Side-chain substitutions in a minibinder against an actinomycete ATP-grasp protein

A tryptophan, set beside a cysteine at the end of an alanine-rich helix, is the most distinctive residue of the site considered here. The target is an ATP-grasp domain-containing protein from Actinomycetes, and its partner is an 80-residue minibinder. All structures and binding effects described here are computed rather than measured.

Target sequence: MRRVVVTGARGPAGASVARQLVERGHDVLGVDMNPAGDGPFQVLRVPPSLDPTYPDALFAAAHCWSADLIIPTVSEELTLPALQETSREWSVVIGPRSAVSIASDKWSTYRVLLEAGVPVPASTLGSSGWPAAAGALAGYDGPLVSKPRHGRGGRGVVVHPHPEPLGLTSDSIVQEFAPGTEYAVDLLVSSHWGTVDVVAVLEKTALAQGDVGNGTSVRRLAPGQPADVVAAASDAVLAIGLTGPADVDVRRRHDGSVVVLEINARLGAHSAHVPEICTGILDHYRVLATR

Starting binder sequence: SKFKYAKYHIDIAEQFVDEHPDPPTLLSAVKLLYKTAKLVTEDDNKKQFLILIDKMIEKFKDFPEEQKILKDAKEKALKN

The predicted pose of the binder on its target:
């Protein structure tokens, strides 16, 4: 039996893993800036993850709980130095700083994946404007998507039906629109071997914001399928050097080819469909013997 | 700086104590408050800490070893 602190415990990703841990007989304490809600676990209020005092509150909660494991599920916290540093008192389920930093920035993700030969939608910085996007978007006449470089869950994502000057800044990216099926690929990468130990494809059958956003309905596809989605997502996490759990967003272009949209360096919202991830986390992040 | 650390330790301990009414479930909070006591230097933090520690001392009236730890923590905070 483990004593686990889960961050973002009232959010989709945190609530999913916290519930799974409770169902397995583990002791779970949630923390969240908005602790109100339902679930078979207590949630304490902490500052927002961008507040500089957040790590102090998180670690105080871990001490009160006598936690042996902390599972961060809030994307913004993953780059905090305090979470990146190893505690002798408990393990933290977080990937390497360099990989998490790349994943946190959609432009850095795009550049690394493109250079590694991982399929990505043609993209530019928002400051490039039209027709200054002559590079990767040269000759593209379909819908455009603009996104904040930092963010999650489709926040600030806009589909523009026609290519035209958008007047955006370098805080955004602009990319081709992939109108086909969207997938959430849940992965677990071994920190010891650097291998993808778990990969599962969830087809998104409904989205929170129509053509964008978090999946509100998913179904798990057969093991190893679709092969192109599995390969693209696996290659993506390996290309950025990520270890631990990941949730990779993949879409199909009109012609059916795949592109990687985003790497989230934490558990996905639908991890209950992939219980192997929770099992693998418990196996890979073992209890320290000297409690 | 220092008062920041103490403030968040106190705030979290308060929430934890409010949600856990019996002493066996609060043993880790006793340890946290003992560590926090030496960090409590600002007047507002001290007032908040002393209210919480007195509540904890009363909760642990039947647990003399832990109550002693709490009383020692109170004395440390008062000396700051």
């Amino acid at each position: 039996m483990r004593r686990v602190v889960v961050t973002g415990a009232r959010g989709p990703a945190g609530a999913s893993v916290a519930r799974q841990l409770v169902e397995r007989g583990h002791d779970v304490l949630g923390v969240d800036m908005n602790p109100a809600g339902d679930g078979p676990f207590q949630v304490l209020r902490v500052p927002p993850s961008l507040d500089p005092t957040y790590p102090d509150a998180l670690f105080a909660a871990a001490h009160c709980w006598s936690a042996d494991l902390i599972i961060p599920t809030v994307s913004e916290e993953l780059t905090l130095p305090a979470l990146q540093e190893t505690s002798r008192e408990w393990s933290v389920v977080i990937g390497p700083r360099s990989a998490v930093s790349i994943a946190s920035d959609k432009w850095s993700t795009y550049r690394v994946l493109l250079e590694a030969g991982v399929p990505v939608p043609a993209s530019t910085l928002g400051s490039s404007g039209w027709p200054a996007a002559a590079g990767a978007l040269a000759g593209y006449d379909g819908p455009l998507v603009s996104k904040p470089r930092h963010g999650r869950g489709g926040r600030g994502v806009v589909v523009h039906p026609h290519p035209e000057p958008l007047g955006l800044t370098s805080d955004s990216i602009v990319q081709e629109f992939a109108p086909g099926t969207e997938y959430a690929v849940d992965l677990l990468v071994s920190s010891h071997w650097g291998t993808v130990d778990v990969v599962a494809v969830l087809e998104k059958t409904a989205l929170a914001q129509g053509d964008v956003g978090n999946g509100t309905s998913v179904r798990r596809l057969a093991p190893g399928q679709p092969a192109d989605v599995v390969a693209a997502a696996s290659d993506a996490v390996l290309a950025i050097g990520l270890t631990g759990p990941a949730d990779v967003d993949v879409r199909r272009r009109h012609d059916g080819s795949v592109v990687v949209l985003e790497i989230n360096a934490r558990l996905g919202a639908h991890s209950a469909h992939v219980p192997e991830i929770c099992t693998g986390i418990l196996d890979h992040y073992r209890v320290l013997a000297t409690r | 700086s220092k008062f920041k650390y103490a403030k968040y330790h106190i705030d979290i301990a308060e929430q934890f104590v409010d949600e856990h009414p019996d002493p066996p479930t609060l043993l880790s909070a006793v340890k946290l408050l003992y560590k926090t006591a030496k960090l409590v230097t600002e007047d507002d933090n001290k007032k908040q800490f002393l209210i919480l520690i007195d509540k904890m001392i009363e909760k642990f009236k039947d647990f003399p070893e832990e109550q002693k730890i709490l009383k020692d923590a109170k004395e440390k905070a008062l000396k700051n």

In the starting model, the binder's first helix lays Y8 against target P47, T53 and A57, H9 against A60, I12 against A57, A60 and A61, and F16 against C64 and W65. Binder Q15 meets L44 and R45 on a target strand, while E19 and H20 reach target Q42. Binder Y5, in a loop, rests on target D56, and the second helix brings S28 to target C64 and L32 to A60 and H63. Each candidate is built from and compared with the current lead, initially this design.

The predicted effect of Q15Y/F16Y on binding is strongly unfavorable. In the lead, binder Q15 hydrogen-bonds to the backbone of target R45 and F16 covers C64 and W65, whereas the candidate cannot be placed reliably. A lost amide or an added ring hydroxyl could be responsible, but the two are not separated.

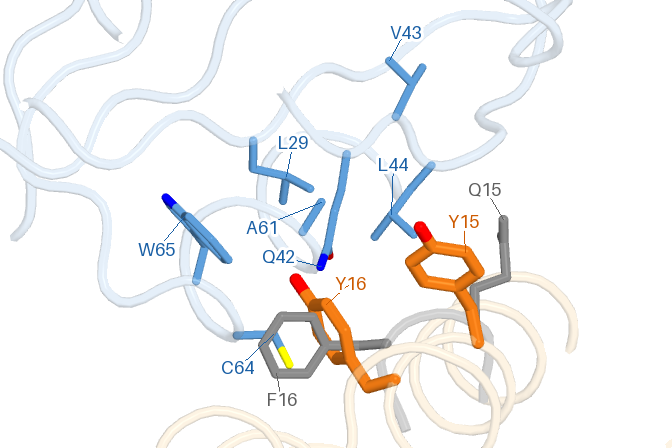
Binder substitutions Q15Y/F16Y, with old side chains in gray, new ones in orange, and target residues including L44, C64 and W65 in blue. Here and below, any dashes link polar atoms that lie close in one sampled model; the text goes by what most predictions agree on, which may be fewer bonds.

Y8I has a much higher modelled affinity and becomes the current lead. The isoleucine keeps target T53 and A57 and exchanges P47 for D56, while binder K4 reaches T53 and H9 gains a hydrogen bond to D56. A compact hydrophobic group probably fits against the target helix better than the long aromatic one.

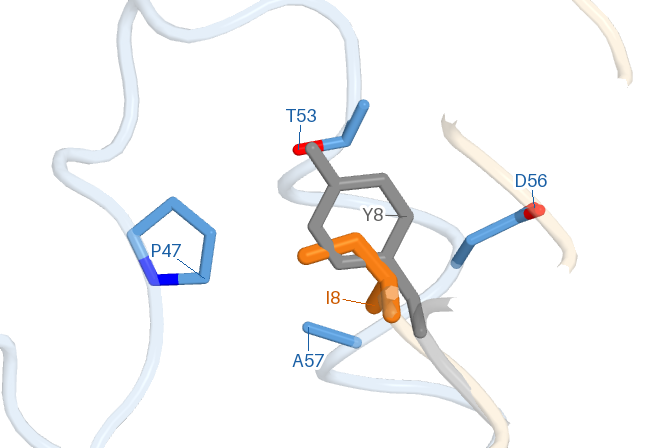
Binder Y8I beside target P47, T53, D56 and A57.

Checked in silico, T25I/A29V looks like an upgrade, and both second-helix substitutions are carried forward. Binder position 25 only grazes target C64 before and after, but V29 packs against it where alanine hardly reached. This may outweigh the loss of hydrogen bonds from binder H9 and S28 to target D56 and S66, and of L32 contact with A60, although neither substitution is tested alone.

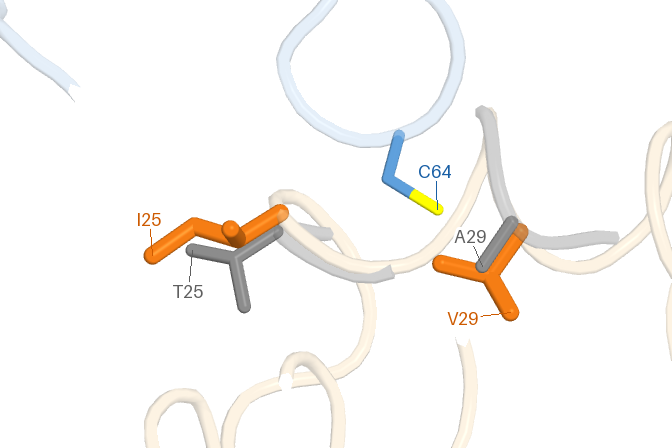
Binder T25I/A29V near target C64.

For F16H/S28V, the computed effect is severely unfavorable. Binder F16 in the lead lies among target L44, C64 and W65, and S28 hydrogen-bonds to the backbone of H63 and C64. The candidate yields no trustworthy arrangement, so a more polar ring at 16 and a branched side chain at 28 both remain possible causes.

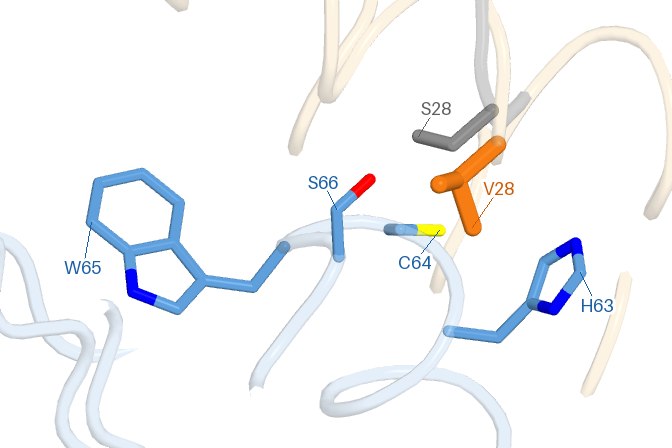
Binder S28V, laid onto the earlier design's pose, with target H63, C64, W65 and S66.

Y5Q/F16W gives far lower predicted affinity than the current lead. Binder Q5 nearly loses touch with target D56, while W16 keeps the phenylalanine's partners and adds target L29. However, binder I12 leaves target A61, and S28 and L32 each lose an interaction with H63, suggesting that the larger ring, the altered loop or both disturb the seating of the helices.

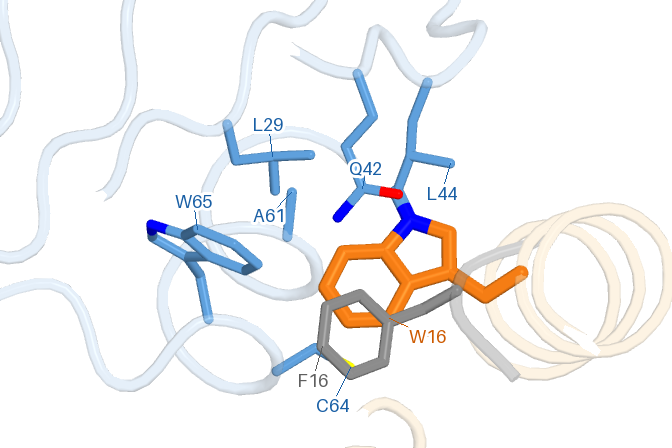
Binder F16W among target L29, L44, C64 and W65.

S28G emerges from the calculation as an improvement and is retained. Binder position 28 gives up its hydrogen bonds and now merely brushes target H63, C64 and S66. In exchange, binder I8 reaches target P47, H9 regains its hydrogen bond to D56, and L32 returns to A60. Removing the side chain plausibly lets the wider interface settle.

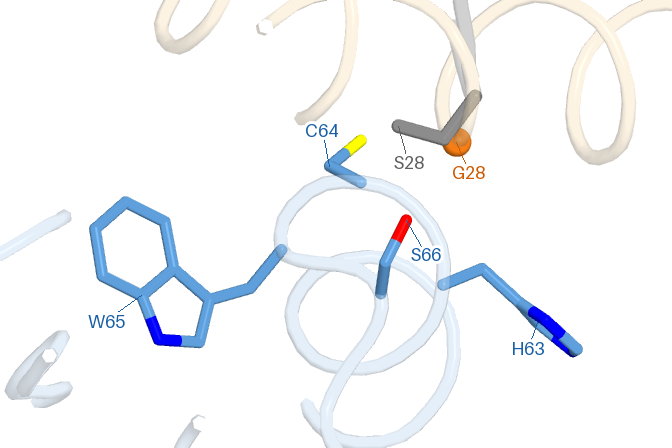
Binder S28G opposite target H63, C64, W65 and S66.

The modelled effect of E19N/G28F is strongly adverse. Binder N19 now rests on target Q42, and F28 lies against H63, C64 and S66, with a backbone hydrogen bond to H63. Yet binder I8, H9 and L32 lose packing against target P47, D56 and A60, respectively. These are the pairings that glycine improved, so the ring may act as a wedge, though N19 could contribute.

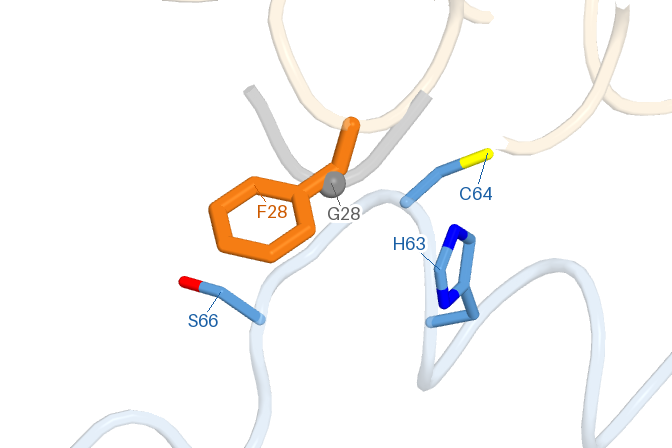
Binder G28F with target H63, C64 and S66.

With I12L, expected affinity falls below that of the current lead. The leucine, in the binder's first helix, retains target A57, A60 and A61 and adds L44, while binder H20 engages target Q42. These gains do not explain the decline, although isoleucine's shape may simply suit the alanine surface better.

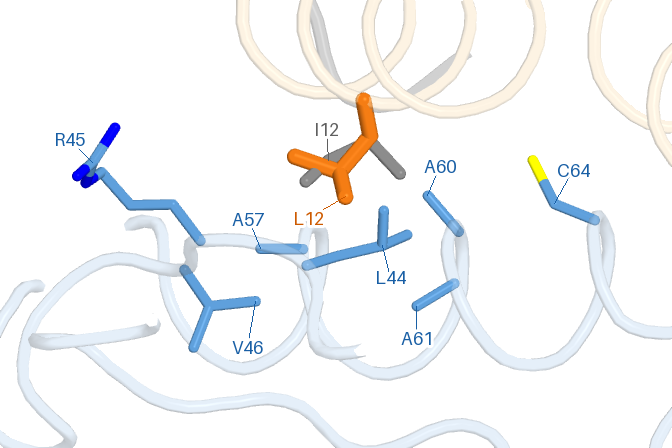
Binder I12L with target L44, A57, A60 and A61.

In silico, Q15K/F16K looks like a major downgrade. No dependable pose replaces the lead's contacts with target L44, R45, C64 and W65. Charged lysines are presumably a poor match for a largely nonpolar patch bordered by an arginine, though their separate costs are unknown.

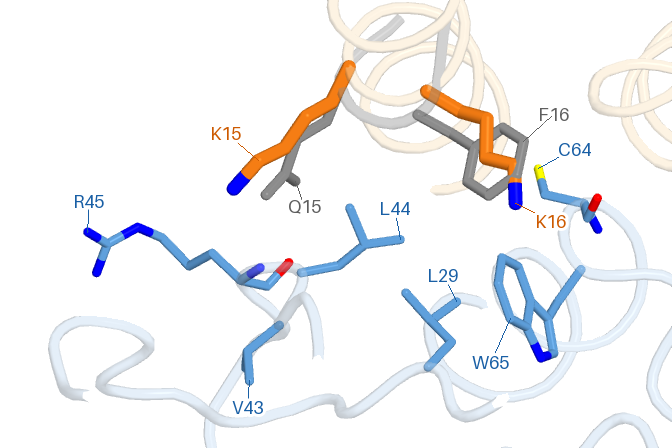
Binder Q15K/F16K, superimposed on the earlier design's pose, with target L44, R45, C64 and W65.

The predicted effect of K4R is essentially neutral, and the lead keeps its lysine. This binder loop position goes from having no stable partner to forming a backbone hydrogen bond with target D56, and binder H20 bonds to target Q42. A backbone interaction does not require arginine, which may explain the indifference.

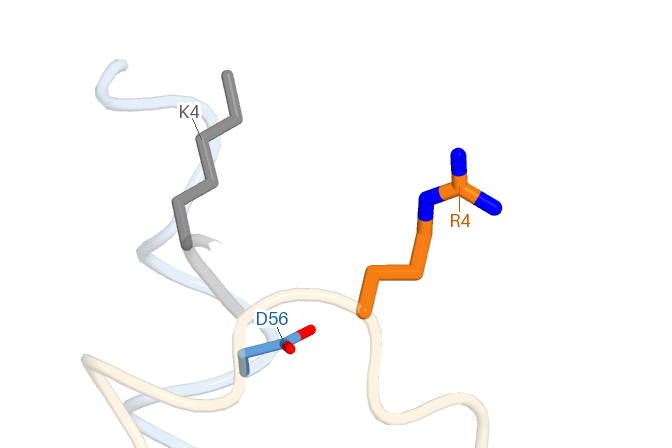
Binder K4R near target D56, with the old binder laid onto the new pose.

F16L/K31E has much lower computed affinity than the current lead. Binder L16 still meets target C64 and W65 but falls short of L44, while position 31 trades a marginal contact with target E89 for one with H63. Binder I8 also loses target P47, and K35 its salt bridge to E89. Despite gains at target Q42 and C64, reduced hydrophobic coverage or the reversed charge could account for the drop.

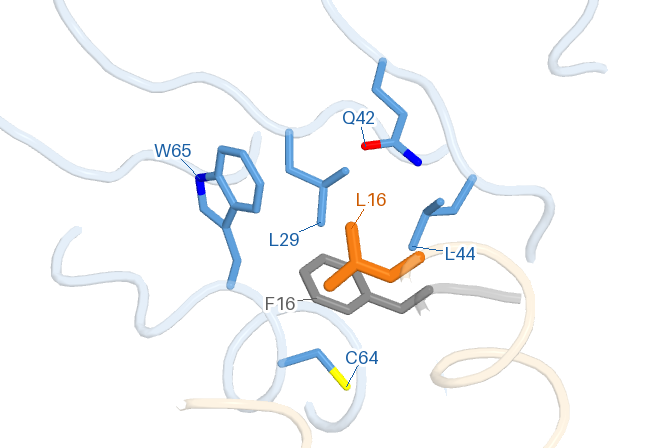
Binder F16L beside target L44, C64 and W65.

Modelling marks Y5W/G28M as a large step backward. Binder Y5 spans target P52, T53 and D56, but W5 retains only D56. Binder M28 presses on target H63 and C64 and forms a backbone hydrogen bond to H63, while the H9 hydrogen bond and K35 salt bridge disappear. Crowding at 28 is again plausible, but is confounded with the loop change.

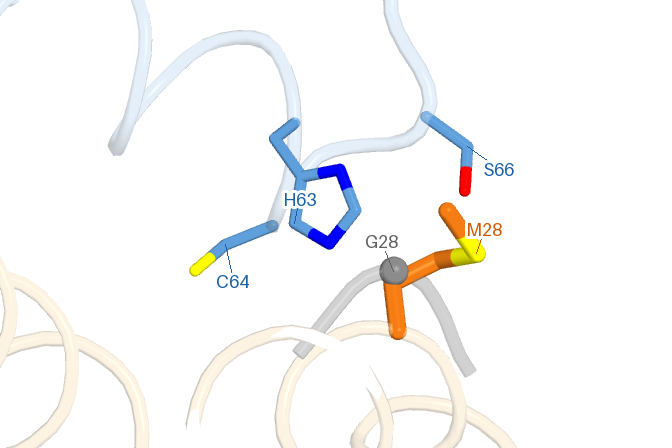
Binder G28M with target H63, C64 and S66.

E19D has no appreciable computed effect on binding and is not adopted. Either acid, at the end of the binder's first helix, only skims target Q42 and L44, so shortening the side chain probably leaves little to gain or lose.

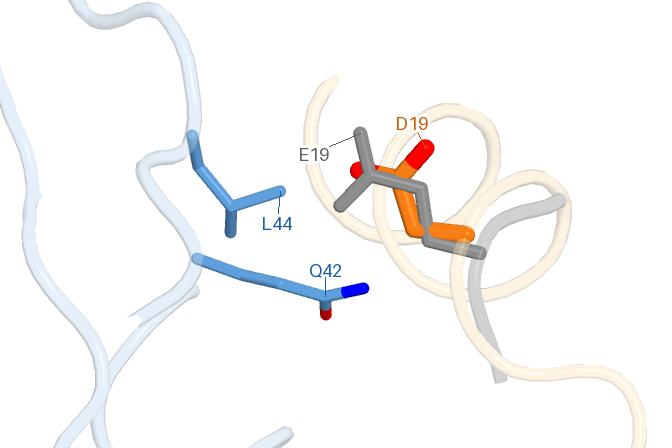
Binder E19D near target Q42 and L44.

For I8S, predicted affinity is lower than that of the current lead. Serine hydrogen-bonds to the backbone of target T53 and stays against D56 and A57, but gives up packing with P47 and T53. Binder H9 also loses its bond to D56. Together with the tyrosine result, this suggests that position 8 needs a hydrophobic side chain of intermediate size.

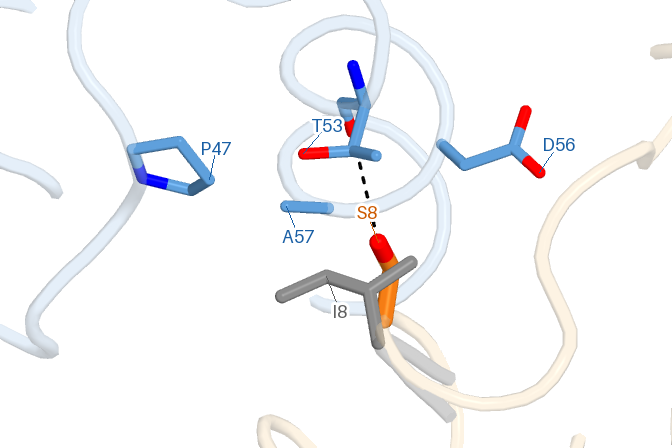
Binder I8S beside target P47, T53, D56 and A57.

Evaluated computationally, V29F appears to be a severe downgrade. Binder V29 sits against target C64, whereas the phenylalanine candidate has no reliably defined binding mode. The ring is probably too large, either for the interface or for the binder's own helix packing.

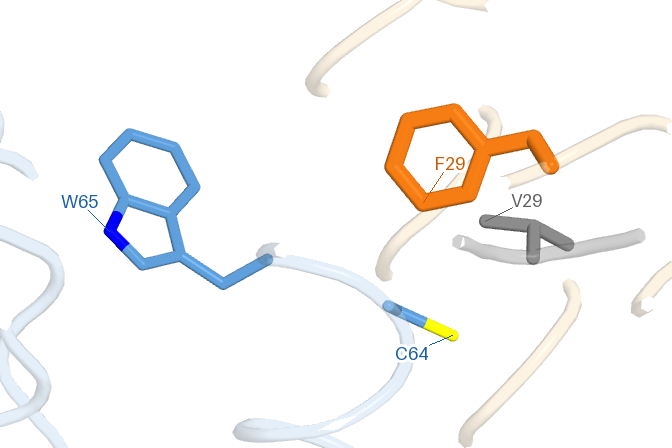
Binder V29F with target C64 and W65.

The expected effect of Y5H/L32S is unfavorable. Binder H5 keeps target T53 and D56 and hydrogen-bonds to the latter, but loses P52, and binder H9 loses its own bond to D56. Where binder L32 covered target A60 and H63, S32 scarcely reaches H63 and C64. Both substitutions remove nonpolar contact, and either may carry the cost.

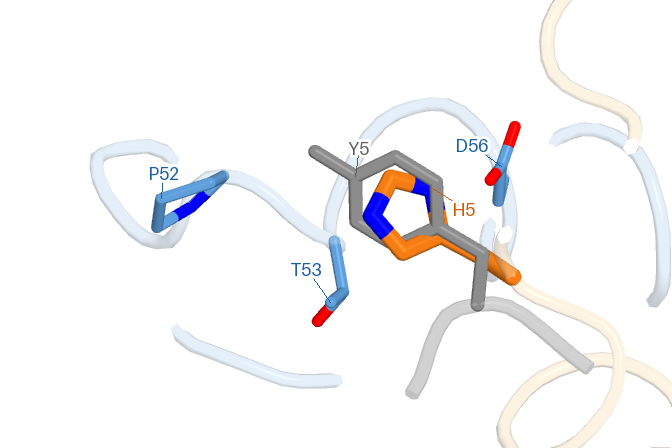
Binder Y5H with target P52, T53 and D56.

A6P/V17I raises modelled affinity and becomes the current lead. Neither first-helix position has a persistent target contact before or after. Binder E19 and H20 engage target Q42, while the K35 salt bridge to target E89 is lost, but similar shifts occur in poorer candidates and do not explain the gain. Proline may stiffen the start of the helix, or isoleucine improve internal packing.

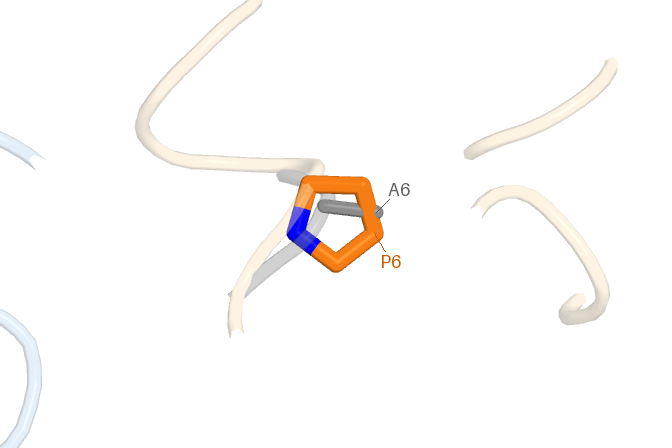
Binder A6P, with no target residue close enough to be drawn.

The best design overall therefore carries A6P/Y8I/V17I/T25I/S28G/A29V. It is predicted to bind far better than the starting design, and its interface is modelled with confidence.

Final binder sequence: SKFKYPKIHIDIAEQFIDEHPDPPILLGVVKLLYKTAKLVTEDDNKKQFLILIDKMIEKFKDFPEEQKILKDAKEKALKN

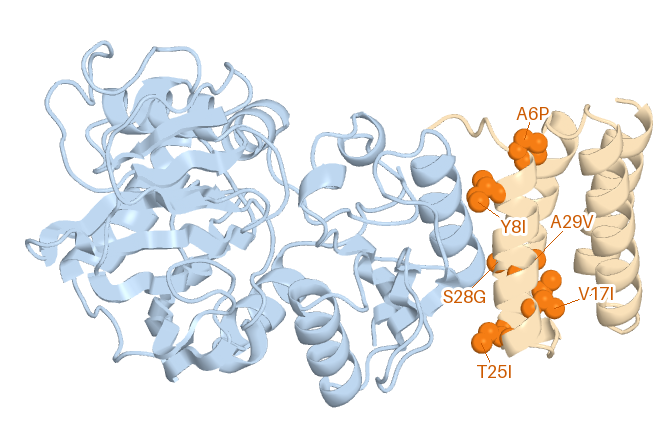
The final complex, with the target in pale blue, the binder in pale orange, and side chains that differ from the start as orange spheres.

The predictions favor a binder that lays closely sized hydrophobic side chains along the target helix and its neighboring strand. On the binder's first helix, this means isoleucine at 8 against target P47, D56 and A57, isoleucine rather than leucine at 12 over the alanines, and phenylalanine at 16 against L44, C64 and W65. Every candidate replacing F16 fares far worse, although each also carries a second substitution. On the second helix, the favored combination is glycine at 28, valine at 29 against target C64, and leucine at 32 against A60 and H63.

Around this core, the final model has binder Q15 bonded to the backbone of target R45 and H20 to Q42. Target D56 is held by binder H9 and the backbone of K4 and Y5, while the aromatic binder residues F3 and Y5 cover the nearby target surface, including F59 and P52. Conservative changes at binder positions 4 and 19 make little predicted difference. The calculations argue against bulk at 28, an aromatic ring at 29, and trading hydrophobic packing for small polar side chains. Added contacts alone are a poor guide, since several candidates gain them locally while the predicted binding of the whole design declines.